Q: A glutamate sits among hydrophobic side chains on one helix of the target, a DUF1731 domain-containing protein from Actinomycetes.

The target sequence: MAPSRRWSPLTKVGVGSRLGTGGQYWPWIALEDEVGAIVHLATADDVSGPVNLAGPEPAVAERITRRVAEDLHRPYLFRVPAFALRAVLKDAADEMLLSNQRMEPTKLLESGYAFRYTRAEDAVDAAF

The starting minibinder: EKLRAEFFSPAVFDKDKKGFIAPEGPLPVFPREEFERAMDKELDRRGITGEKREKISALLDQHYDFVKALAKSQ

Folding the sequences together gives this model.
């Protein structure tokens, strides 16, 4: 698991790189909070309908990729332009890395769920 | 696989519609083994057992079966 050399795809594609402008929002959630939220919602009787499972503080992609580089002890020196990502990753570049997706966990918070990890950087650190 | 798939798997969850609802883009997922361990730990911490535990665990299985089927359809 954690001791394997199976680093995130970021180490292979763009560790230390801003992807596109870096200003696109990446929704995030720490593993412990996704699990905790699911259990919380499954046991709550007063919540219905779609619920966003995302961390409470929206984060732009640069904030996340910069923290990953820091945790991997790599410099954050380059920017990978959108056309280069599209050449390599085709549709996945736009769907996963370049899309601007701001998810806020309004219903989850209103249901009383208390996040363990409230900042994107904390979620990144916990993955290591 | 992708950064979002390994560290961040935001999703839309609807317990009335059998759990996870696919986001508009690709489905980011945590590694199944890590998710299963975290789920078991949380269920243990909350003292959830029996049929309720089985129902909640089944939501995880449905999610990964869906992801697996989607990957094969590619």
């Amino acid at each position: 698991m954690a001791p394997s050399r199976r680093w995130s795809p970021l180490t292979k594609v763009g560790v230390g790189s801003r992807l596109g402008t870096g200003g696109q929002y990446w929704p995030w959630i720490a593993l412990e909070d996704e699990v905790g939220a699911i259990v919380h919602l499954a046991t709550a009787d007063d919540v219905s309908g779609p619920v966003n499972l995302a961390g409470p503080e929206p984060a732009v992609a640069e904030r996340i990729t910069r923290r990953v580089a820091e945790d991997l002890h790599r410099p954050y020196l380059f920017r990978v332009p959108a056309f280069a990502l599209r050449a390599v990753l085709k549709d996945a570049a736009d769907e996963m890395l370049l899309s601007n997706q701001r998810m806020e966990p309004t219903k989850l918070l209103e249901s009383g769920y208390a996040f363990r990890y409230t900042r994107a950087e904390d979620a990144v650190d916990a993955a290591f | 696989e992708k950064l979002r798939a390994e560290f961040f798997s935001p999703a839309v969850f609807d317990k009335d519609k059998k759990g996870f609802i696919a986001p508009e883009g690709p489905l980011p997922v945590f590694p199944r083994e890590e998710f299963e361990r975290a789920m078991d730990k949380e269920l243990d911490r909350r003292g959830i057992t029996g049929e309720k535990r089985e129902k909640i665990s089944a939501l995880l299985d449905q999610h990964y079966d869906f992801v697996k089927a989607l990957a094969k359809s590619q």

How should I read what follows?

A: Every structure and effect on binding here is computed, not measured. Substitutions belong to the binder, and the residues they contact belong to the target. Each mutant is built on and compared with the incumbent, the best design so far.

Q: What does K41L/E42N do? In helix 2, K41 has no stable partner, while E42 lies against V35, G36 and V39.

A: It ranks better and becomes the incumbent. The binder shifts, L41 meets E32, and N42 hydrogen-bonds to the E32 backbone while keeping V35 and G36. Either new contact could help.

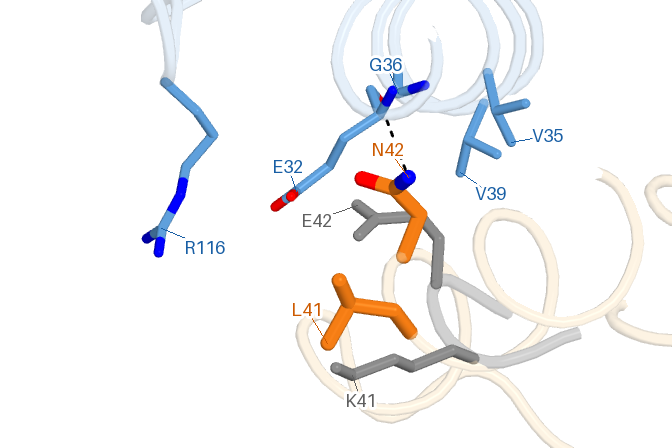
E42N and K41L near target E32, V35 and G36, with old side chains gray, new ones orange and target residues blue. In every panel, a dashed line is a polar contact in that particular model; only those that persist from model to model count as bonds in the text.

Q: And F8W/F13H? Loop residue F8 touches W26; strand residue F13 contacts L41 and L53 and pairs backbones with V51.

A: The pair is predicted to be tolerated, with no real gain, so the incumbent stays. W8 reaches W28 and hydrogen-bonds to the I29 backbone; H13 keeps L41 and V51 but loses L53. Gains and losses may cancel.

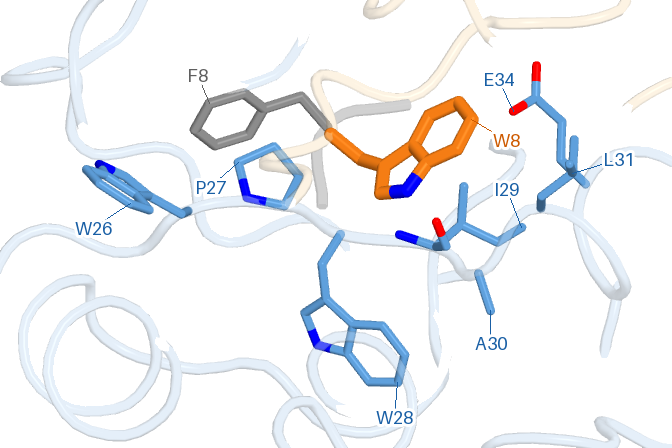
F8W beside target W26, W28 and I29.

Q: How about F35A/I48L? F35, in helix 2, rests on V35, and loop residue I48 grazes V39 and T43.

A: This ranks worse and is dropped. A35 and L48 hardly reach the target, and the shifted binder loses its L41 and N42 contacts with E32. The missing ring may have supported helix 2.

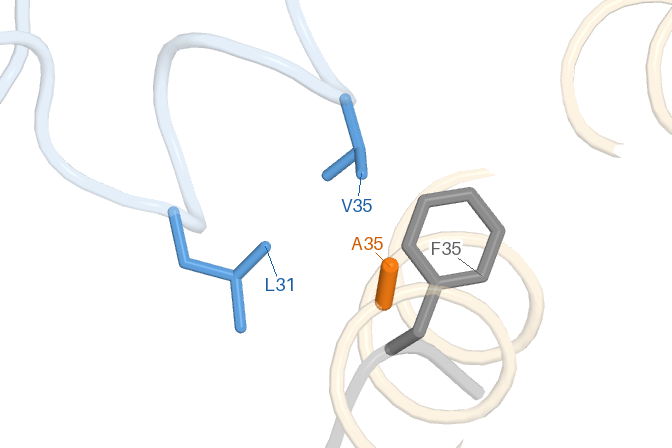
F35A opposite target L31 and V35.

Q: What of K2P/H63Y? K2 brushes A127; H63, in helix 3, hydrogen-bonds to E34 and lies against it and I38.

A: It comes out ahead in the prediction and is adopted. P2 skims R6, and Y63 keeps histidine's partners, so the contacts leave the gain unexplained.

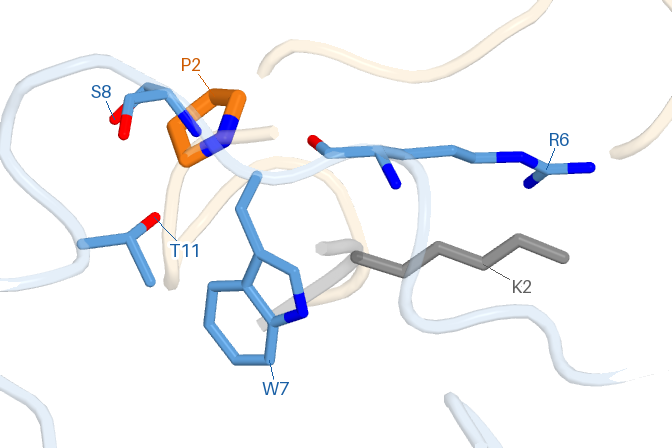
K2P near target R6, with the old binder overlaid on the new pose.

Q: And L3Y/V12L? L3, in helix 1, touches V68, and strand residue V12 touches P50.

A: The ranking is about level, and the incumbent remains. Y3 finds no lasting partner and L12 moves to N52, suggesting some latitude at both positions.

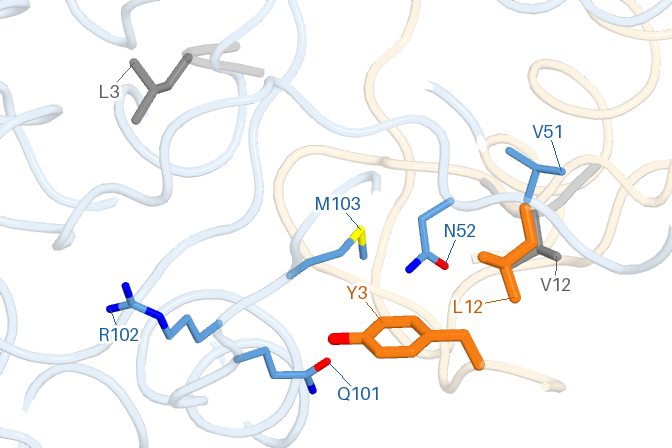
L3Y and V12L with target V51, N52 and M103, the old binder overlaid on the new pose.

Q: What happens with R46H/Y63V? R46, in helix 2, contacts V39; Y63 contacts I38 and hydrogen-bonds to E34.

A: They are predicted to weaken binding greatly and are discarded. H46 retains V39, but V63 keeps only I38. Valine cannot donate a side-chain hydrogen bond to E34, a likely cost.

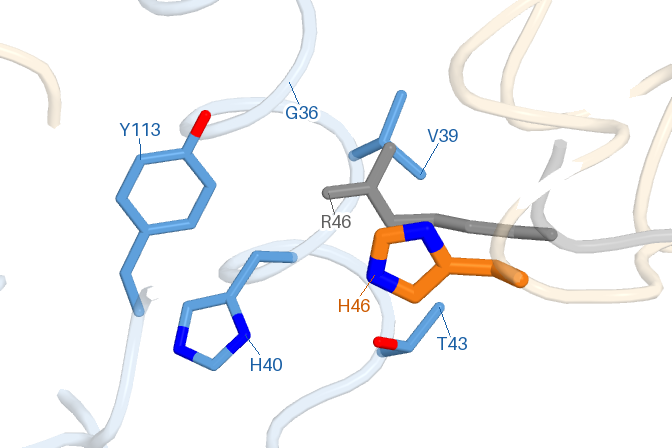
R46H beside target V39 and H40.

Q: And E34R/R46Q? The binder's own E34, in helix 2, only brushes L31, while R46 rests on V39.

A: This is expected to enhance affinity, making a new incumbent. R34 grazes L31 and A126. Q46 keeps V39, adds H40 and hydrogen-bonds to the G36 backbone, so its amide may fit this helix well. Binder F7 also gains a backbone bond with I29.

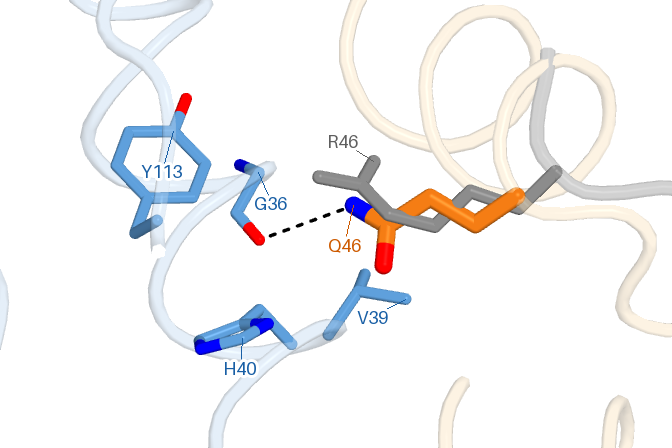
R46Q with target G36, V39 and H40.

Q: What about E6I/L41R? E6 contacts L31, and L41 lies against E32.

A: The mutant falls far behind in the prediction and is rejected. I6 reaches A123 and V124, and R41 forms a salt bridge with E32. However, the binder moves and F7 loses I29, A123 and A127, which perhaps outweighs the charge pairing.

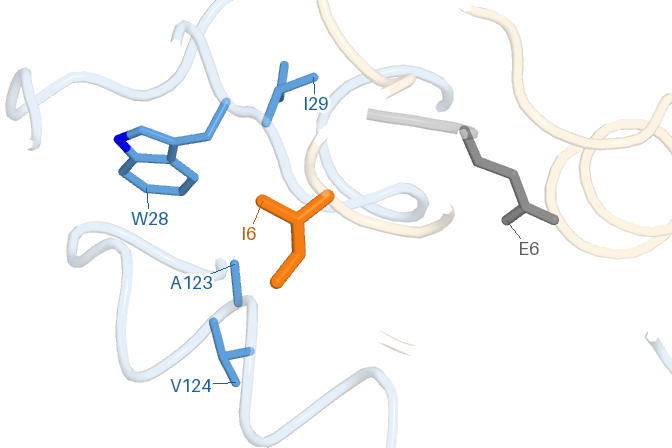
E6I near target A123 and V124, with the old binder overlaid on the new pose.

Q: And P28Y/N42L? Loop residue P28 has no regular partner; N42 touches V35 and G36 and bonds to the E32 backbone.

A: It ranks far worse, leaving the incumbent in place. Y28 skims R5 and R6, and L42 keeps only V35. Leucine lacks the amide for that backbone bond, and Q46's bond to G36 also disappears, plausibly loosening helix 2.

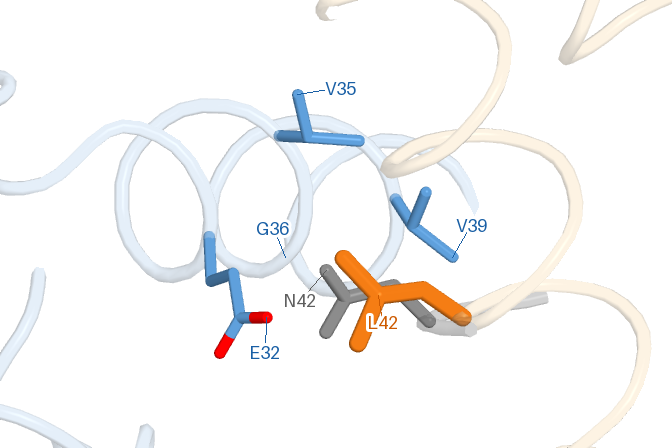
N42L facing target E32, V35 and G36.

Q: How does V12E/L27F fare? V12 sits on P50, and loop residue L27 grazes M96.

A: It is predicted to be very damaging and is set aside. The binder shifts, E12 only brushes P50 and nearby residues, and F27 has no stable partner. Since leucine is tolerated at 12, charge may be the problem there.

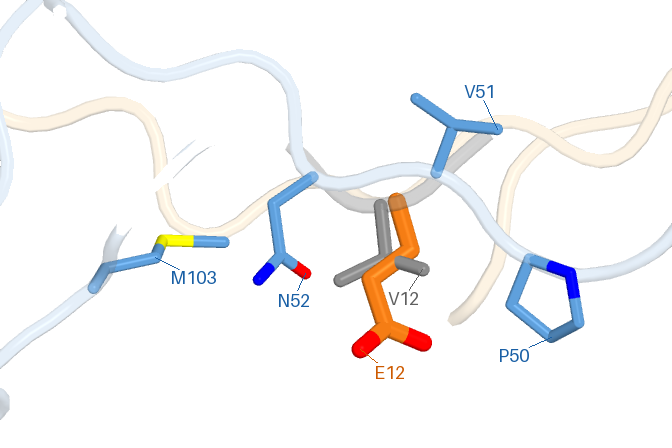
V12E near target P50, V51, N52 and M103.

Q: And P26Y/L60D? Loop residue P26 touches W26; L60, in helix 3, covers V35 and I38.

A: This ranks worse and is not kept. Y26 moves to M96, D60 loses steady contact, and the pose changes. A carboxylate probably suits that hydrophobic patch poorly.

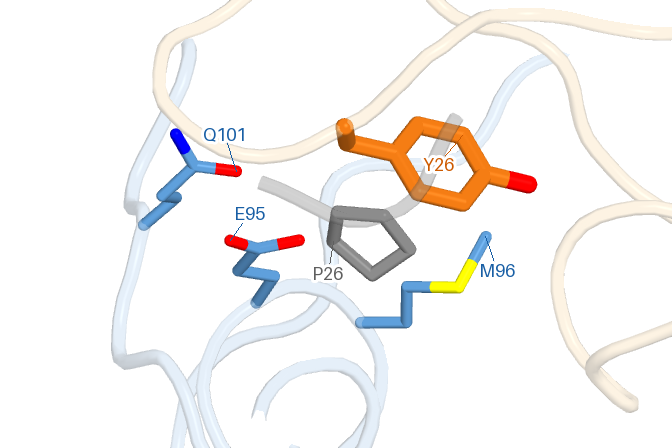
P26Y near target E95 and M96, with the old binder overlaid on the new pose.

Q: What of F8V/P10Q/R45I/L59H? F8 contacts W26 and I64, and loop residue P10 contacts P27, W28, I29 and M103. R45, in helix 2, salt-bridges E32 near the like-charged R116; L59, in helix 3, touches I38.

A: They are expected to reduce affinity sharply, so none survives. V8 loses I64, Q10 loses W28 and I29, I45 gives up the salt bridge, and H59 leaves I38. The cost may be shared.

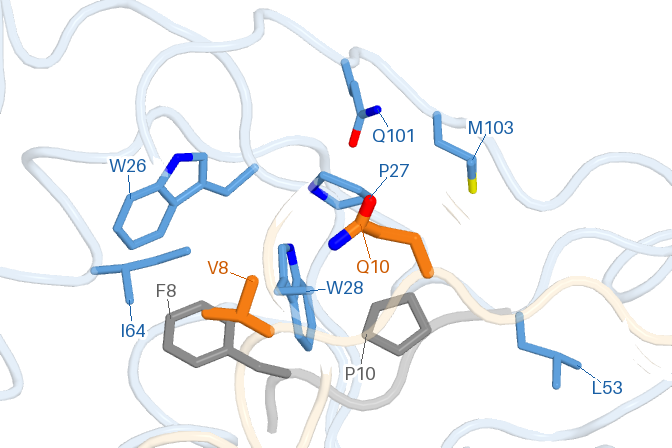
P10Q and F8V among target W26, P27, W28, I64 and M103.

Q: And F7H/A11L/P26L/V29S, all in loops? F7 contacts I64, A123, V124 and A127 and pairs backbones with I29. A11 pairs with L53, P26 touches W26, and V29 has no fixed partner.

A: The set is predicted to strengthen binding and takes over as incumbent. H7 moves to S8, while binder F8 inherits the I29 bond and V124. L11 keeps L53 and bonds to E34 through its own backbone, L26 contacts W26 and L97, and S29 stays free. The loops may settle better, though no substitution is tested alone.

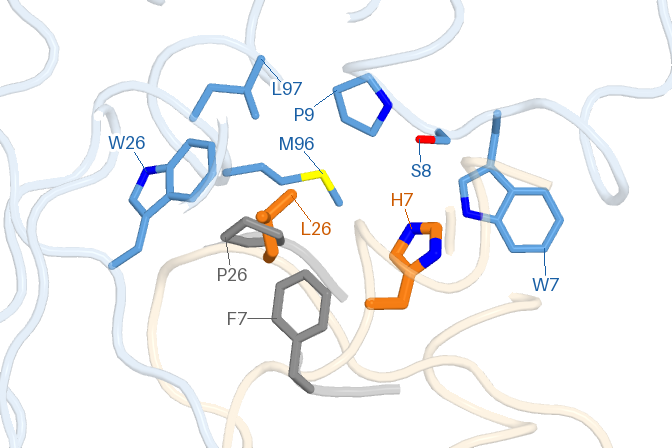
F7H and P26L with target S8, W26 and L97, the old binder overlaid on the new pose.

Q: What does L26K/R34Y do? L26 rests on W26 and L97; R34 now touches L31 and hydrogen-bonds to the backbone of A126 and A127.

A: It ranks far worse and is abandoned. Both new side chains merely skim the target, and the shifted binder loses the F8 bond to I29. Losing leucine's hydrophobic fit and arginine's hydrogen bonds could each matter.

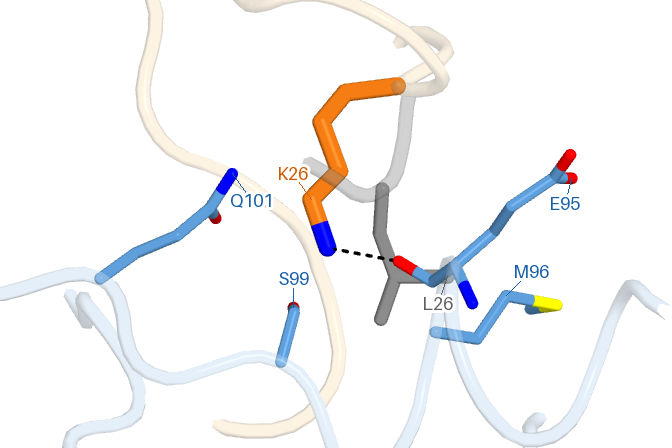
L26K near target E95 and M96, with the old binder overlaid on the new pose.

Q: And F13D/F20L/F35L/Y63R? F13 contacts L41, L53 and V51; F20, in strand 2, touches I38; F35 touches V35. Y63 covers L31, E34 and I38, hydrogen-bonding to E34.

A: The prediction puts it far behind, and the incumbent holds. In a different pose, D13 and L20 disengage, L35 moves to L31, and R63 salt-bridges E34. That pairing apparently cannot replace the lost aromatic packing.

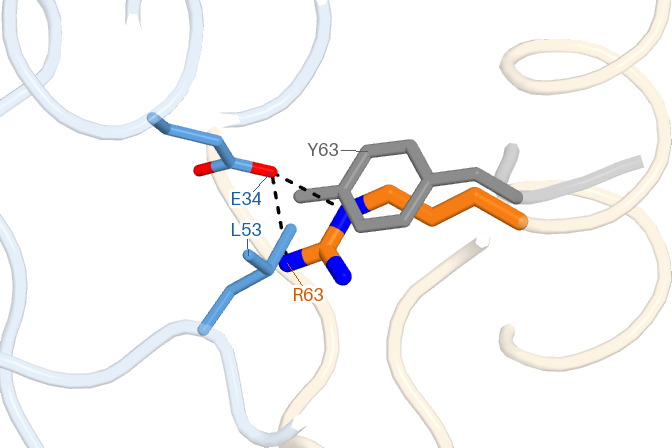
Y63R with target E34 and L53, the old binder overlaid on the new pose.

Q: How about M39K/K52L? M39, in helix 2, grazes V35, and K52, in helix 3, grazes T43.

A: It is predicted to be neutral and is not adopted. Both contacts remain marginal, which probably explains the indifference.

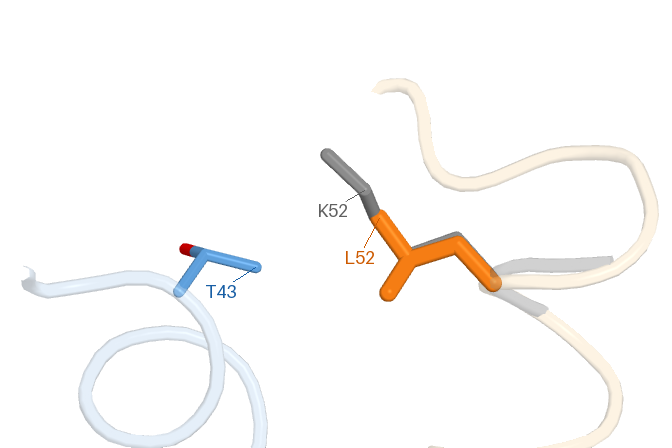
K52L near target T43.

Q: Which design is best overall?

A: The incumbent after F7H/A11L/P26L/V29S, which also carries K41L/E42N, K2P/H63Y and E34R/R46Q. It ranks far better than the start, with a confidently predicted interface.

Its sequence: EPLRAEHFSPLVFDKDKKGFIAPEGLLPSFPRERFERAMDLNLDRQGITGEKREKISALLDQYYDFVKALAKSQ

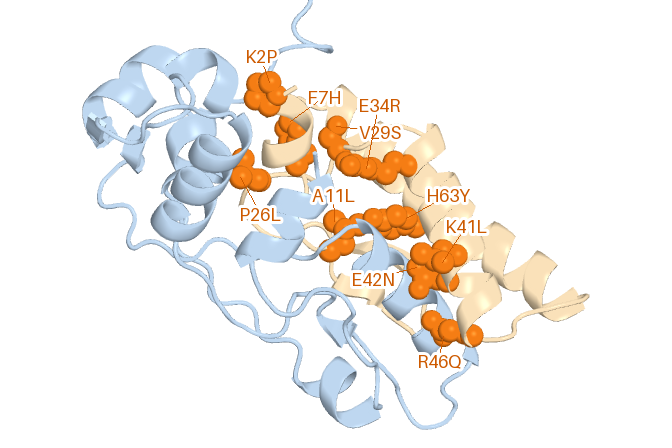
The final complex, target pale blue and binder pale orange, with side chains changed from the start as orange spheres.

Q: What does this target want from a binder?

A: With the caveat that substitutions came in groups, the predictions favor hydrophobic cover for target V35, I38 and V39, supplied by binder F20, F35, L59 and L60. They favor a hydrogen-bonding aromatic at 63 against target E34, and amides at 42 and 46 that reach the target's helical backbone.

Elsewhere on the binder, they favor an aromatic at 8, proline at 10 and leucine at 26 around the target's W26–I29 loop, arginine at 34, and backbone pairing from 11 and 13 to target L53 and V51. They disfavor mutants that put charge at 12, 13, 26 or 60, strip the hydrogen bonds at 42 or 63, or trade packing for a salt bridge at 41 or 63.